# Fitting a nanobody to an EfeO-type cupredoxin-like domain

A surface that mixes charged side chains with exposed hydrophobic ones poses a double problem: a binder must cover the nonpolar groups without burying charges that have no partner. Here that surface belongs to an EfeO-type cupredoxin-like domain-containing protein from Pseudoalteromonas. All structures and outcomes below are computed predictions, not binding measurements.

Target sequence: MYFCMLFGMFTSVKAAATDSVTIVLKNHLFIPAQVEVPAGKKIRLIIDNQDDTAEEFDSFDLNREKVLFPKRKSIIYIGPLSVGEYRFFGEFSPNTAQGVVIVKEITDAAQ

Starting nanobody, numbered sequentially: DVQLVESGGGLVQPGGSLRLSCAASESIVGIRLLAWYRQGPGEQRELVAVIRRSGSTDYADSVKGRFTISRDNAKNMVYLLMSNLRPEDTAVYYCNRGNKPPWGQGTQVTVSS

Computed backbone of the complex, before any changes:
């Protein structure tokens, strides 16, 4: 019970005040594989490739493609996006390097 | 499967230039990404450059500004124009569809004074 709660708390990443989200690429996996971002905002995805091999971030849903060189951070700008799910994957490791951007309405005051 | 055959390597002095060629056995028009890799002595194979179906490119920092990847869909060719070569560029160069076996035999580039 405690185990599940702690694990769940580390799997979700919300956009920061500057509307940035960090995703780690390690062992050919995007971590977290599921990220939440606010609708209607330009978002800075920071992908930290901790592997010693290159990867290609690829997303038809986001209309983005970028090489993620080894041992370095890459920045991919997305949005503004409407509410929905936007899949991405690693072109060089497509069976393992998979993820999704979940775009949600902001639940606070009016946008 | 598409076979990719590399050629154009050789011995060159530092500061020199070479153009590598990659001949495809089939049309490359529909291939989303084509790339050059290299493997130096005792090193892992590393990505050097990519060119996408759209024509957009990305380069490793170590070669940016010195190397130019291009694709000629009509001739089913991919090229790597290398200029201002340095000893650190010595490697076997491979053409590939993005880390996808099988790998070709590659073409040796040796930069030595």
């Amino acid at each position: 019970m405690y185990f599940c709660m702690l694990f769940g708390m580390f799997t979700s990443v919300k956009a920061a005040a500057t509307d940035s989200v960090t995703i780690v690429l390690k062992n050919h996996l995007f971590i977290p594989a599921q990220v939440e971002v606010p609708a209607g905002k330009k978002i800075r995805l920071i992908i930290d490739n901790q592997d010693d091999t290159a990867e290609e971030f690829d997303s038809f849903d986001l209309n983005r493609e970028k090489v993620l060189f080894p041992k370095r951070k890459s920045i991919i700008y997305i949005g503004p996006l409407s509410v929905g799910e936007y899949r991405f994957f690693g072109e060089f490791s497509p069976n393992t390097a998979q993820g999704v951007v979940i775009v949600k309405e902001i639940t606070d005051a009016a946008q | 499967d598409v076979q990719l055959v590399e050629s154009g390597g050789g011995l060159v002095q530092p500061g020199g230039s070479l153009r590598l060629s990659c001949a495809a056995s089939e049309s490359i028009v529909g291939i989303r990404l084509l790339a050059w890799y290299r493997q130096g002595p005792g090193e892992q194979r590393e990505l050097v450059a990519v060119i996408r179906r759209s024509g957009s490119t990305d380069y490793a920092d170590s070669v940016k500004g010195r190397f130019t990847i291009s694709r000629d869909n009509a001739k089913n060719m991919v090229y790597l124009l290398m200029s201002n070569l340095r000893p650190e560029d010595t490697a076997v160069y491979y053409c590939n569809r993005g880390n996808k076996p099988p790998w070709g035999q590659g073409t040796q580039v040796t930069v030595s004074s």

Initially, binder Arg32 in CDR1, Arg52 in CDR2 and Lys100 in CDR3 pair with target carboxylates. In the framework, Leu47 rests on target Ala54, Val67 and Phe69, and Asp61 pairs with target Arg72. Each variant is made from the parent, the best design so far, and compared with it.

## V50F/R52H/D58W

Binder Val50 and Asp58 contact target Val67, while Arg52 forms salt bridges with target Glu56 and Glu65. Making all three aromatic is predicted to impair binding greatly. No reliable binding geometry emerges, perhaps because of crowding and lost charge pairing.

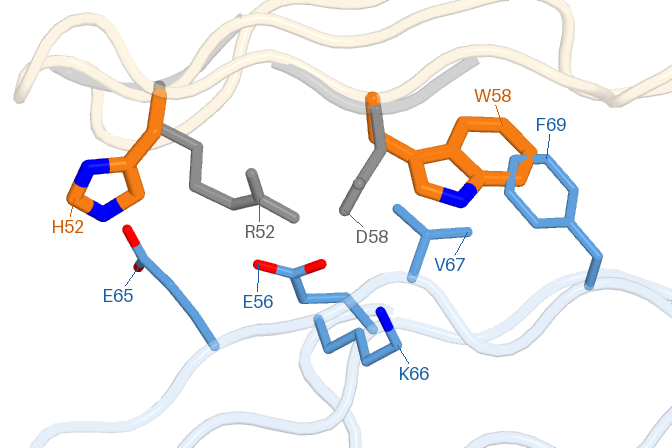
R52H and D58W overlaid on the parent's pose, with old side chains gray, new ones orange, and target Glu56, Glu65, Lys66, Val67 and Phe69 blue. Only one of the repeated predictions is pictured each time, with dashes for its possible hydrogen bonds; some don't hold up in repeat predictions, and the text doesn't count them.

## Y59W/G98R

Binder Tyr59 grazes target Phe69, and Gly98 grazes target Phe92. Enlarging both is predicted to impair binding severely. The nanobody's placement becomes uncertain; a light contact may not mean room to spare.

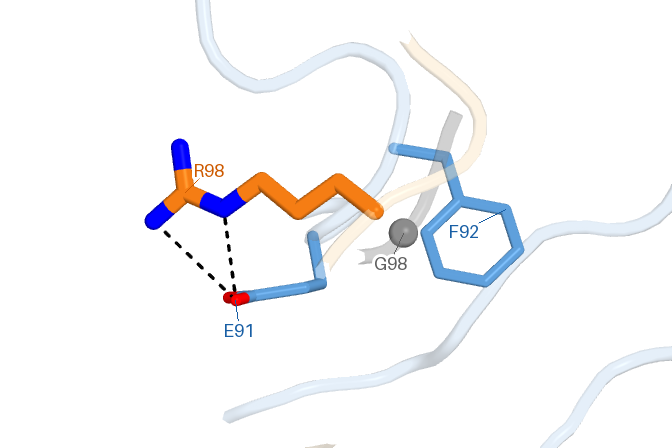
G98R beside target Glu91 and Phe92.

## L33S/Y59F/G98M

The same two positions change along with binder Leu33, which lies against target Glu56 and Phe92. Predicted binding is again greatly impaired. The new contacts cannot be assigned, but serine plausibly gives up useful nonpolar surface.

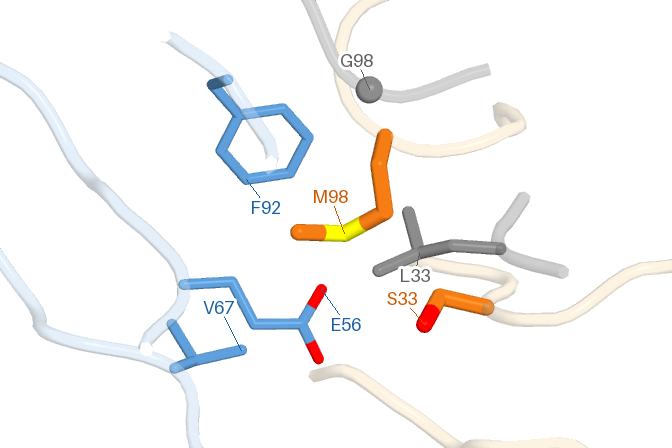
L33S and G98M with target Glu56, Val67 and Phe92.

## R52L/G98A

Leucine replaces the arginine paired with target Glu56 and Glu65, and alanine adds a methyl group beside target Phe92. The pair is predicted to impair binding. Binder Leu52 now meets target Val67, Ala98 meets target Phe92, and binder Asp58 pairs with target Arg72. These gains apparently fail to repay the lost salt bridges and lost packing against target Ala54, Glu56 and Phe60.

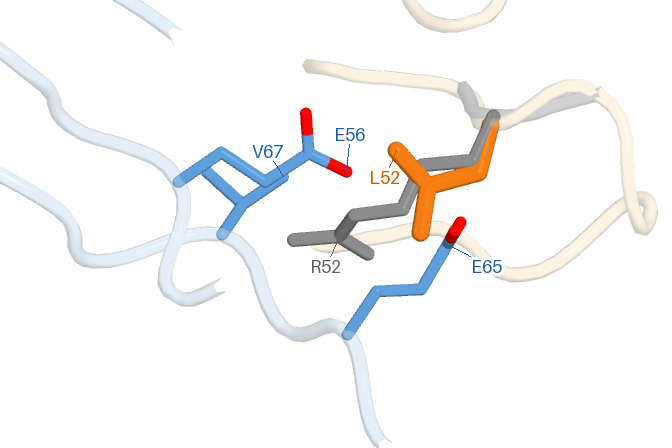
R52L near target Glu56, Glu65 and Val67, with the parent overlaid on the variant's pose.

## R52N/D58E/Y59L

Binder Arg52 and Tyr59 change together with binder Asp58, which hydrogen-bonds to the backbone of target Val67 near the like-charged Glu56. The prediction is impaired binding. Binder Glu58 pairs with target Lys66 and Arg72, and the Leu59 backbone also bonds to that arginine. However, Asn52 only brushes the target, and Lys100 loses its salt bridge to target Glu91. Giving up the acidic partners seems costly.

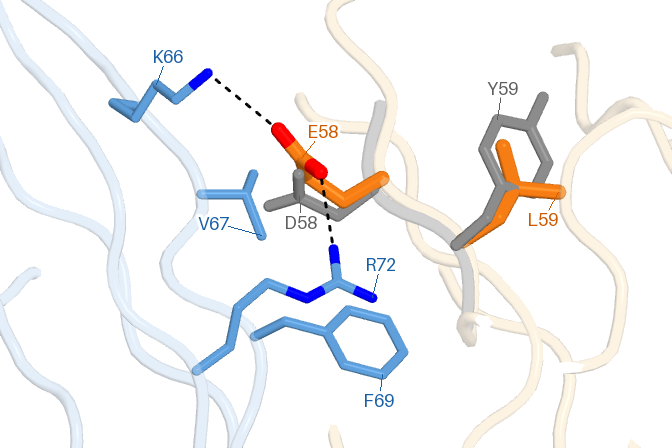
D58E and Y59L near target Lys66, Phe69 and Arg72, with the parent overlaid on the variant's pose.

## G55L/Y59I

In CDR2, Gly55 has no persistent partner and Tyr59 skims target Phe69. These substitutions are predicted to improve binding, and the variant becomes the parent. Leu55 still lacks a partner and Ile59 touches just as lightly, so the contacts do not explain the gain.

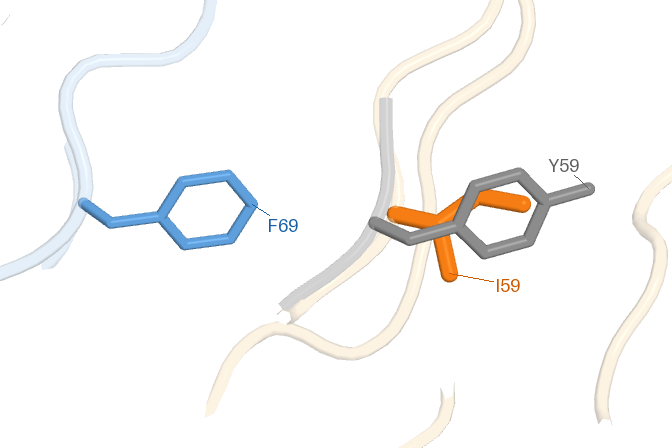
Y59I beside target Phe69.

## L33I/D58E/I59Y

Conservative substitutions at binder Leu33, on target Glu56 and Phe92, and binder Asp58, on target Val67, accompany the return of Tyr59. Together they are predicted to impair binding. The old contacts persist and Glu58 adds a salt bridge to target Lys66, leaving the loss unexplained.

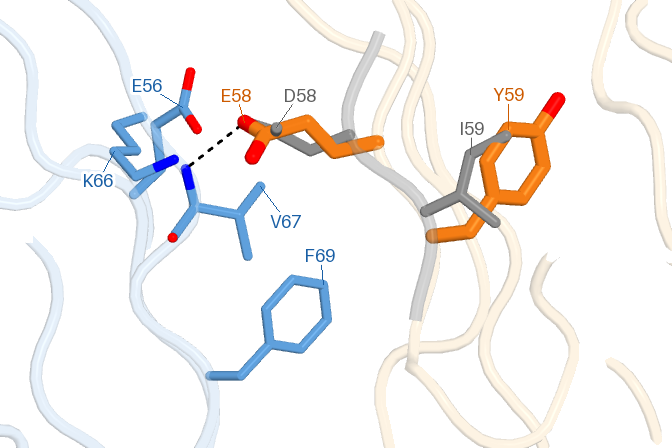
D58E and I59Y with target Glu56, Lys66, Val67 and Phe69.

## R32S/R52L/S54T

Binder Arg32 bridges target Asp58 and Glu91 and leans on target Phe60. Binder Arg52 pairs with target Glu56 and Glu65, the latter also grazed by binder Ser54. Replacing all three is predicted to impair binding sharply. No dependable complex results, probably because the acidic surface loses both arginines.

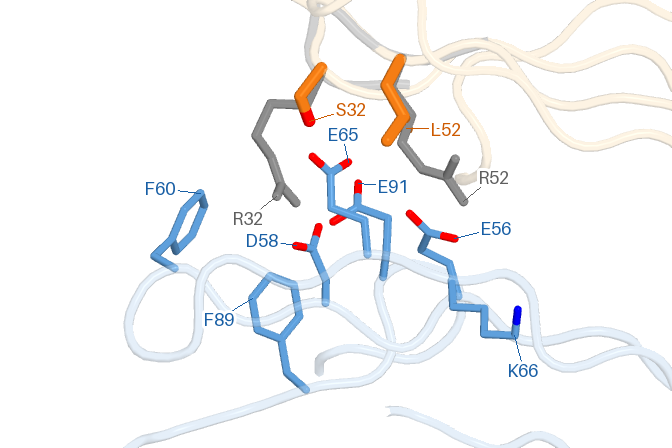
R32S and R52L overlaid on the parent's pose, near target Glu56, Asp58, Phe60, Glu65 and Glu91.

## R32H/N99S

Histidine replaces the bridging Arg32, and serine replaces binder Asn99, which sits against target Phe92. A large impairment of binding is predicted, with the docking left uncertain. Histidine is shorter and mostly neutral, so it probably cannot join target Asp58 and Glu91.

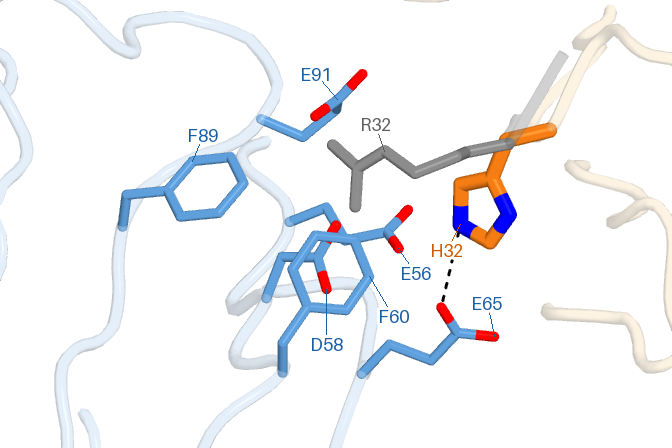
R32H facing target Asp58, Phe60 and Glu91.

## L33G/N99M/K100E

Binder Leu33 and Asn99 both contact target Phe92, and Lys100 pairs with target Glu91. This variant is predicted to impair binding greatly. Its geometry is unresolved, but glycine removes a packing side chain, and the charge reversal would likely repel Glu91.

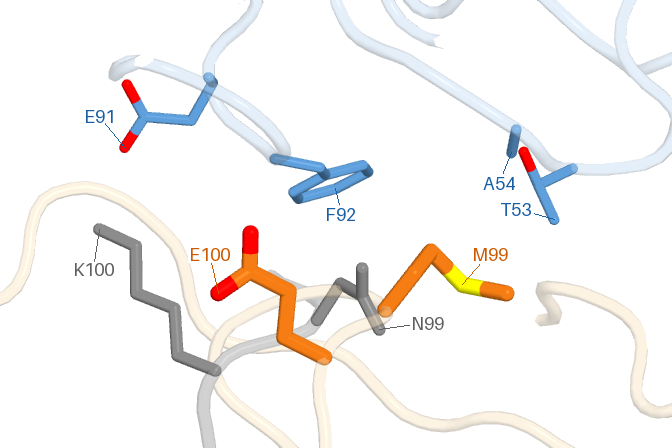
N99M and K100E near target Glu91 and Phe92.

## L33I/D58E/N99D

The substitutions at binder Leu33 and Asp58 return, now with aspartate replacing Asn99 against target Phe92. This combination is predicted to improve binding and is carried forward. Ile33 extends its contacts to target Glu91, Glu58 lies along target Lys66, and Asp99 stays on Phe92. Binder Lys100 gains a hydrogen bond to the Glu91 backbone, while Leu47 leaves target Val67.

A closer fit around Glu91 may be responsible. The earlier L33I/D58E variant differs at both 59 and 99, so N99D cannot take sole credit.

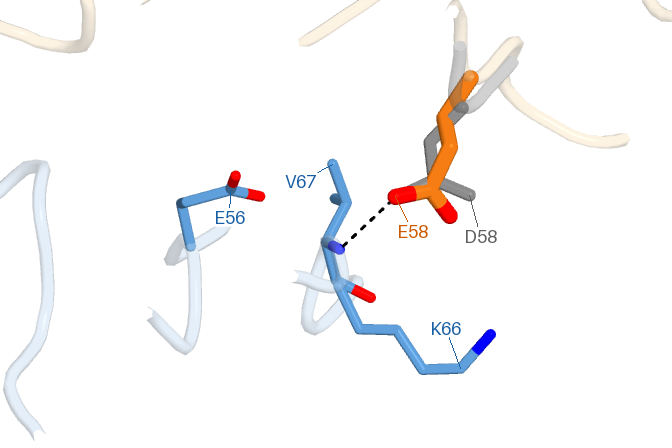
D58E beside target Glu56, Lys66 and Val67.

## R32Y/K100R

Both original binder residues engage target Glu91, Arg32 at its carboxylate and Lys100 at its backbone. Changing them is predicted to impair binding severely. No trustworthy arrangement is found, suggesting that an arginine at 100 cannot make up for one lost at 32.

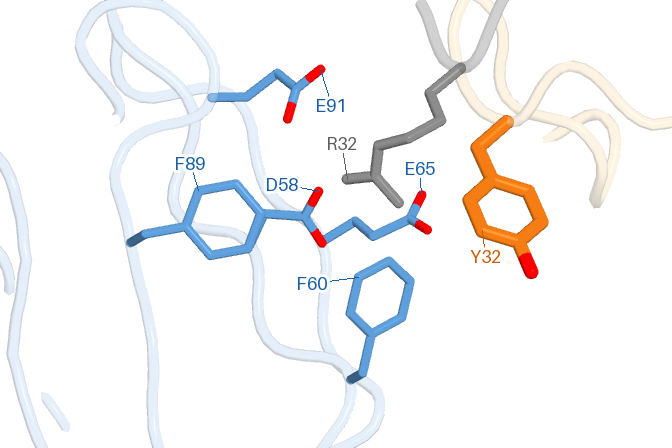
R32Y near target Asp58, Phe60 and Glu91.

## G98R/D99S

Binder Gly98 lightly touches target Phe92, and Asp99 rests against it. The variant greatly impairs predicted binding and has no clear placement. Arginine may crowd the site or distort CDR3, although the serine could also contribute.

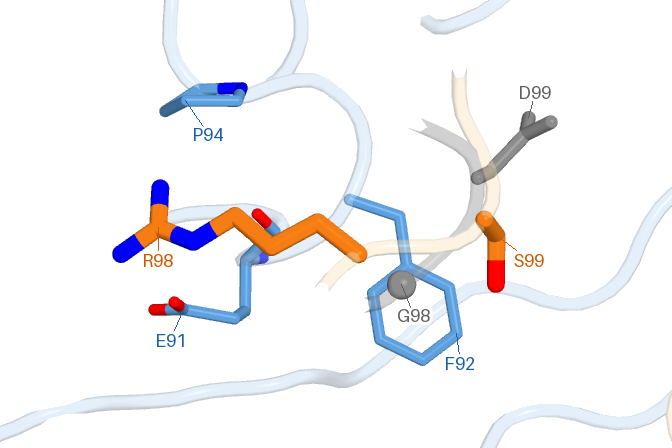
G98R and D99S overlaid on the parent's pose, beside target Glu91, Phe92 and Pro94.

## R32K/S56P

Lysine preserves the charge that Arg32 offers target Asp58 and Glu91, while proline replaces binder Ser56, which brushes target Glu65. Binding is predicted to be strongly impaired, and the contacts are uncertain. Lysine may lack the reach and hydrogen-bonding breadth of a guanidinium group, or proline may strain CDR2.

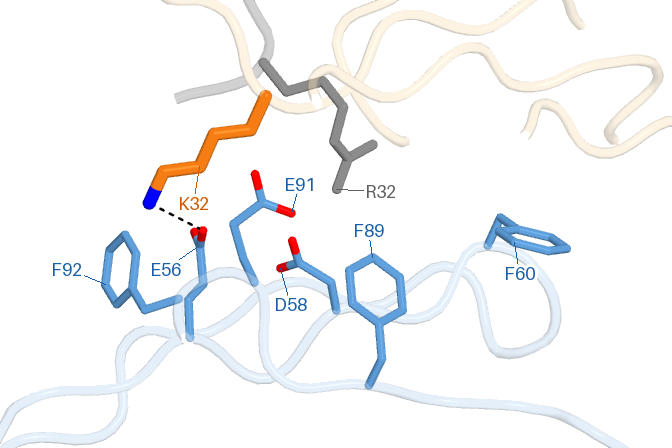
R32K facing target Asp58, Phe60 and Glu91.

## I59Y/P101E

Binder Ile59 skims target Phe69, and Pro101 in CDR3 makes no lasting contact. The pair is predicted to improve binding and gives the new parent. Tyr59 remains peripheral and Glu101 finds no steady partner, so the contacts offer no explanation; an effect on loop conformation is possible.

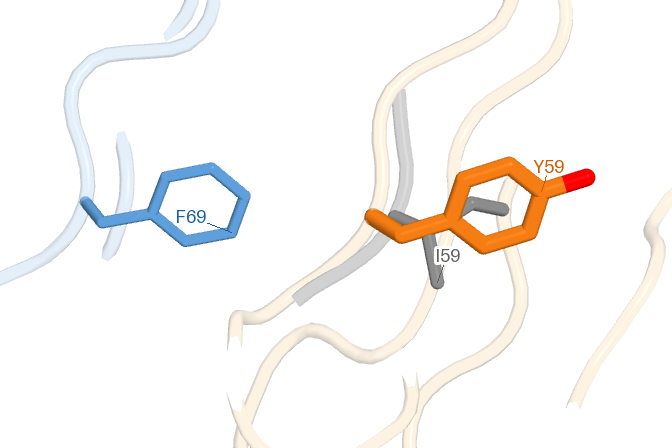
I59Y beside target Phe69.

## V50W/G98F

Large rings replace binder Val50, on target Val67, and Gly98, at the edge of target Phe92. They are predicted to impair binding greatly. The complex cannot be modelled reliably, plausibly because one or both rings do not fit.

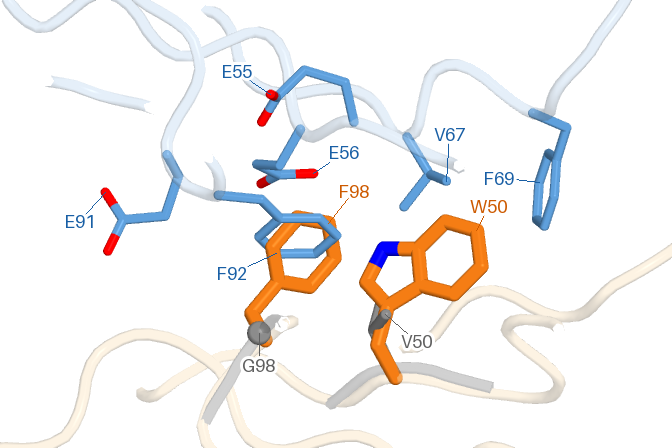
V50W and G98F overlaid on the parent's pose, near target Glu56, Val67, Phe69 and Phe92.

## What this target wants

The best design carries L33I/G55L/D58E/N99D/P101E, with Tyr59 restored. It is predicted to bind far better than the starting nanobody, through a confidently modelled interface.

Final sequence: DVQLVESGGGLVQPGGSLRLSCAASESIVGIRILAWYRQGPGEQRELVAVIRRSLSTEYADSVKGRFTISRDNAKNMVYLLMSNLRPEDTAVYYCNRGDKEPWGQGTQVTVSS

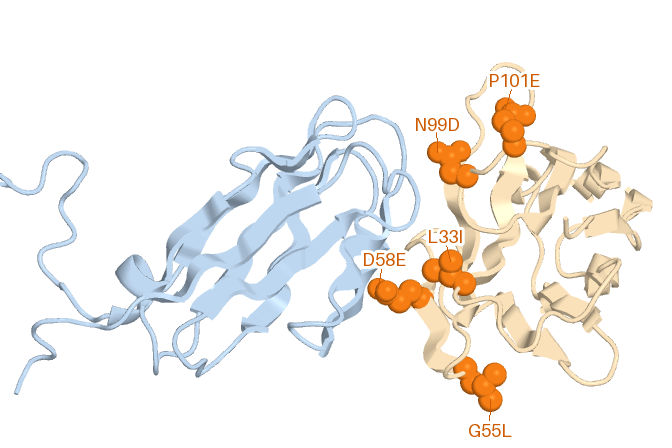
The final complex, with the target pale blue, the binder pale orange and side chains that differ from the start as orange spheres.

The predictions favor arginines facing the acidic surface: binder Arg32 for target Asp58 and Glu91, and Arg52 for target Glu56 and Glu65. Binder Lys100 donates a hydrogen bond to the Glu91 backbone, while binder Glu58 and Asp61 answer target Lys66 and Arg72. Packing comes from moderate aliphatic side chains, with Ile33 on target Phe92, Val50 on target Val67, and Leu47 across target Ala54, Val67 and Phe69. Binder Asp99 also covers Phe92.

The predictions disfavor variants that replace either arginine, shrink residue 33, reverse the charge at 100, put an aromatic ring at 50 or add a side chain at 98. Because every variant combines substitutions, these preferences remain inferences from the overall pattern.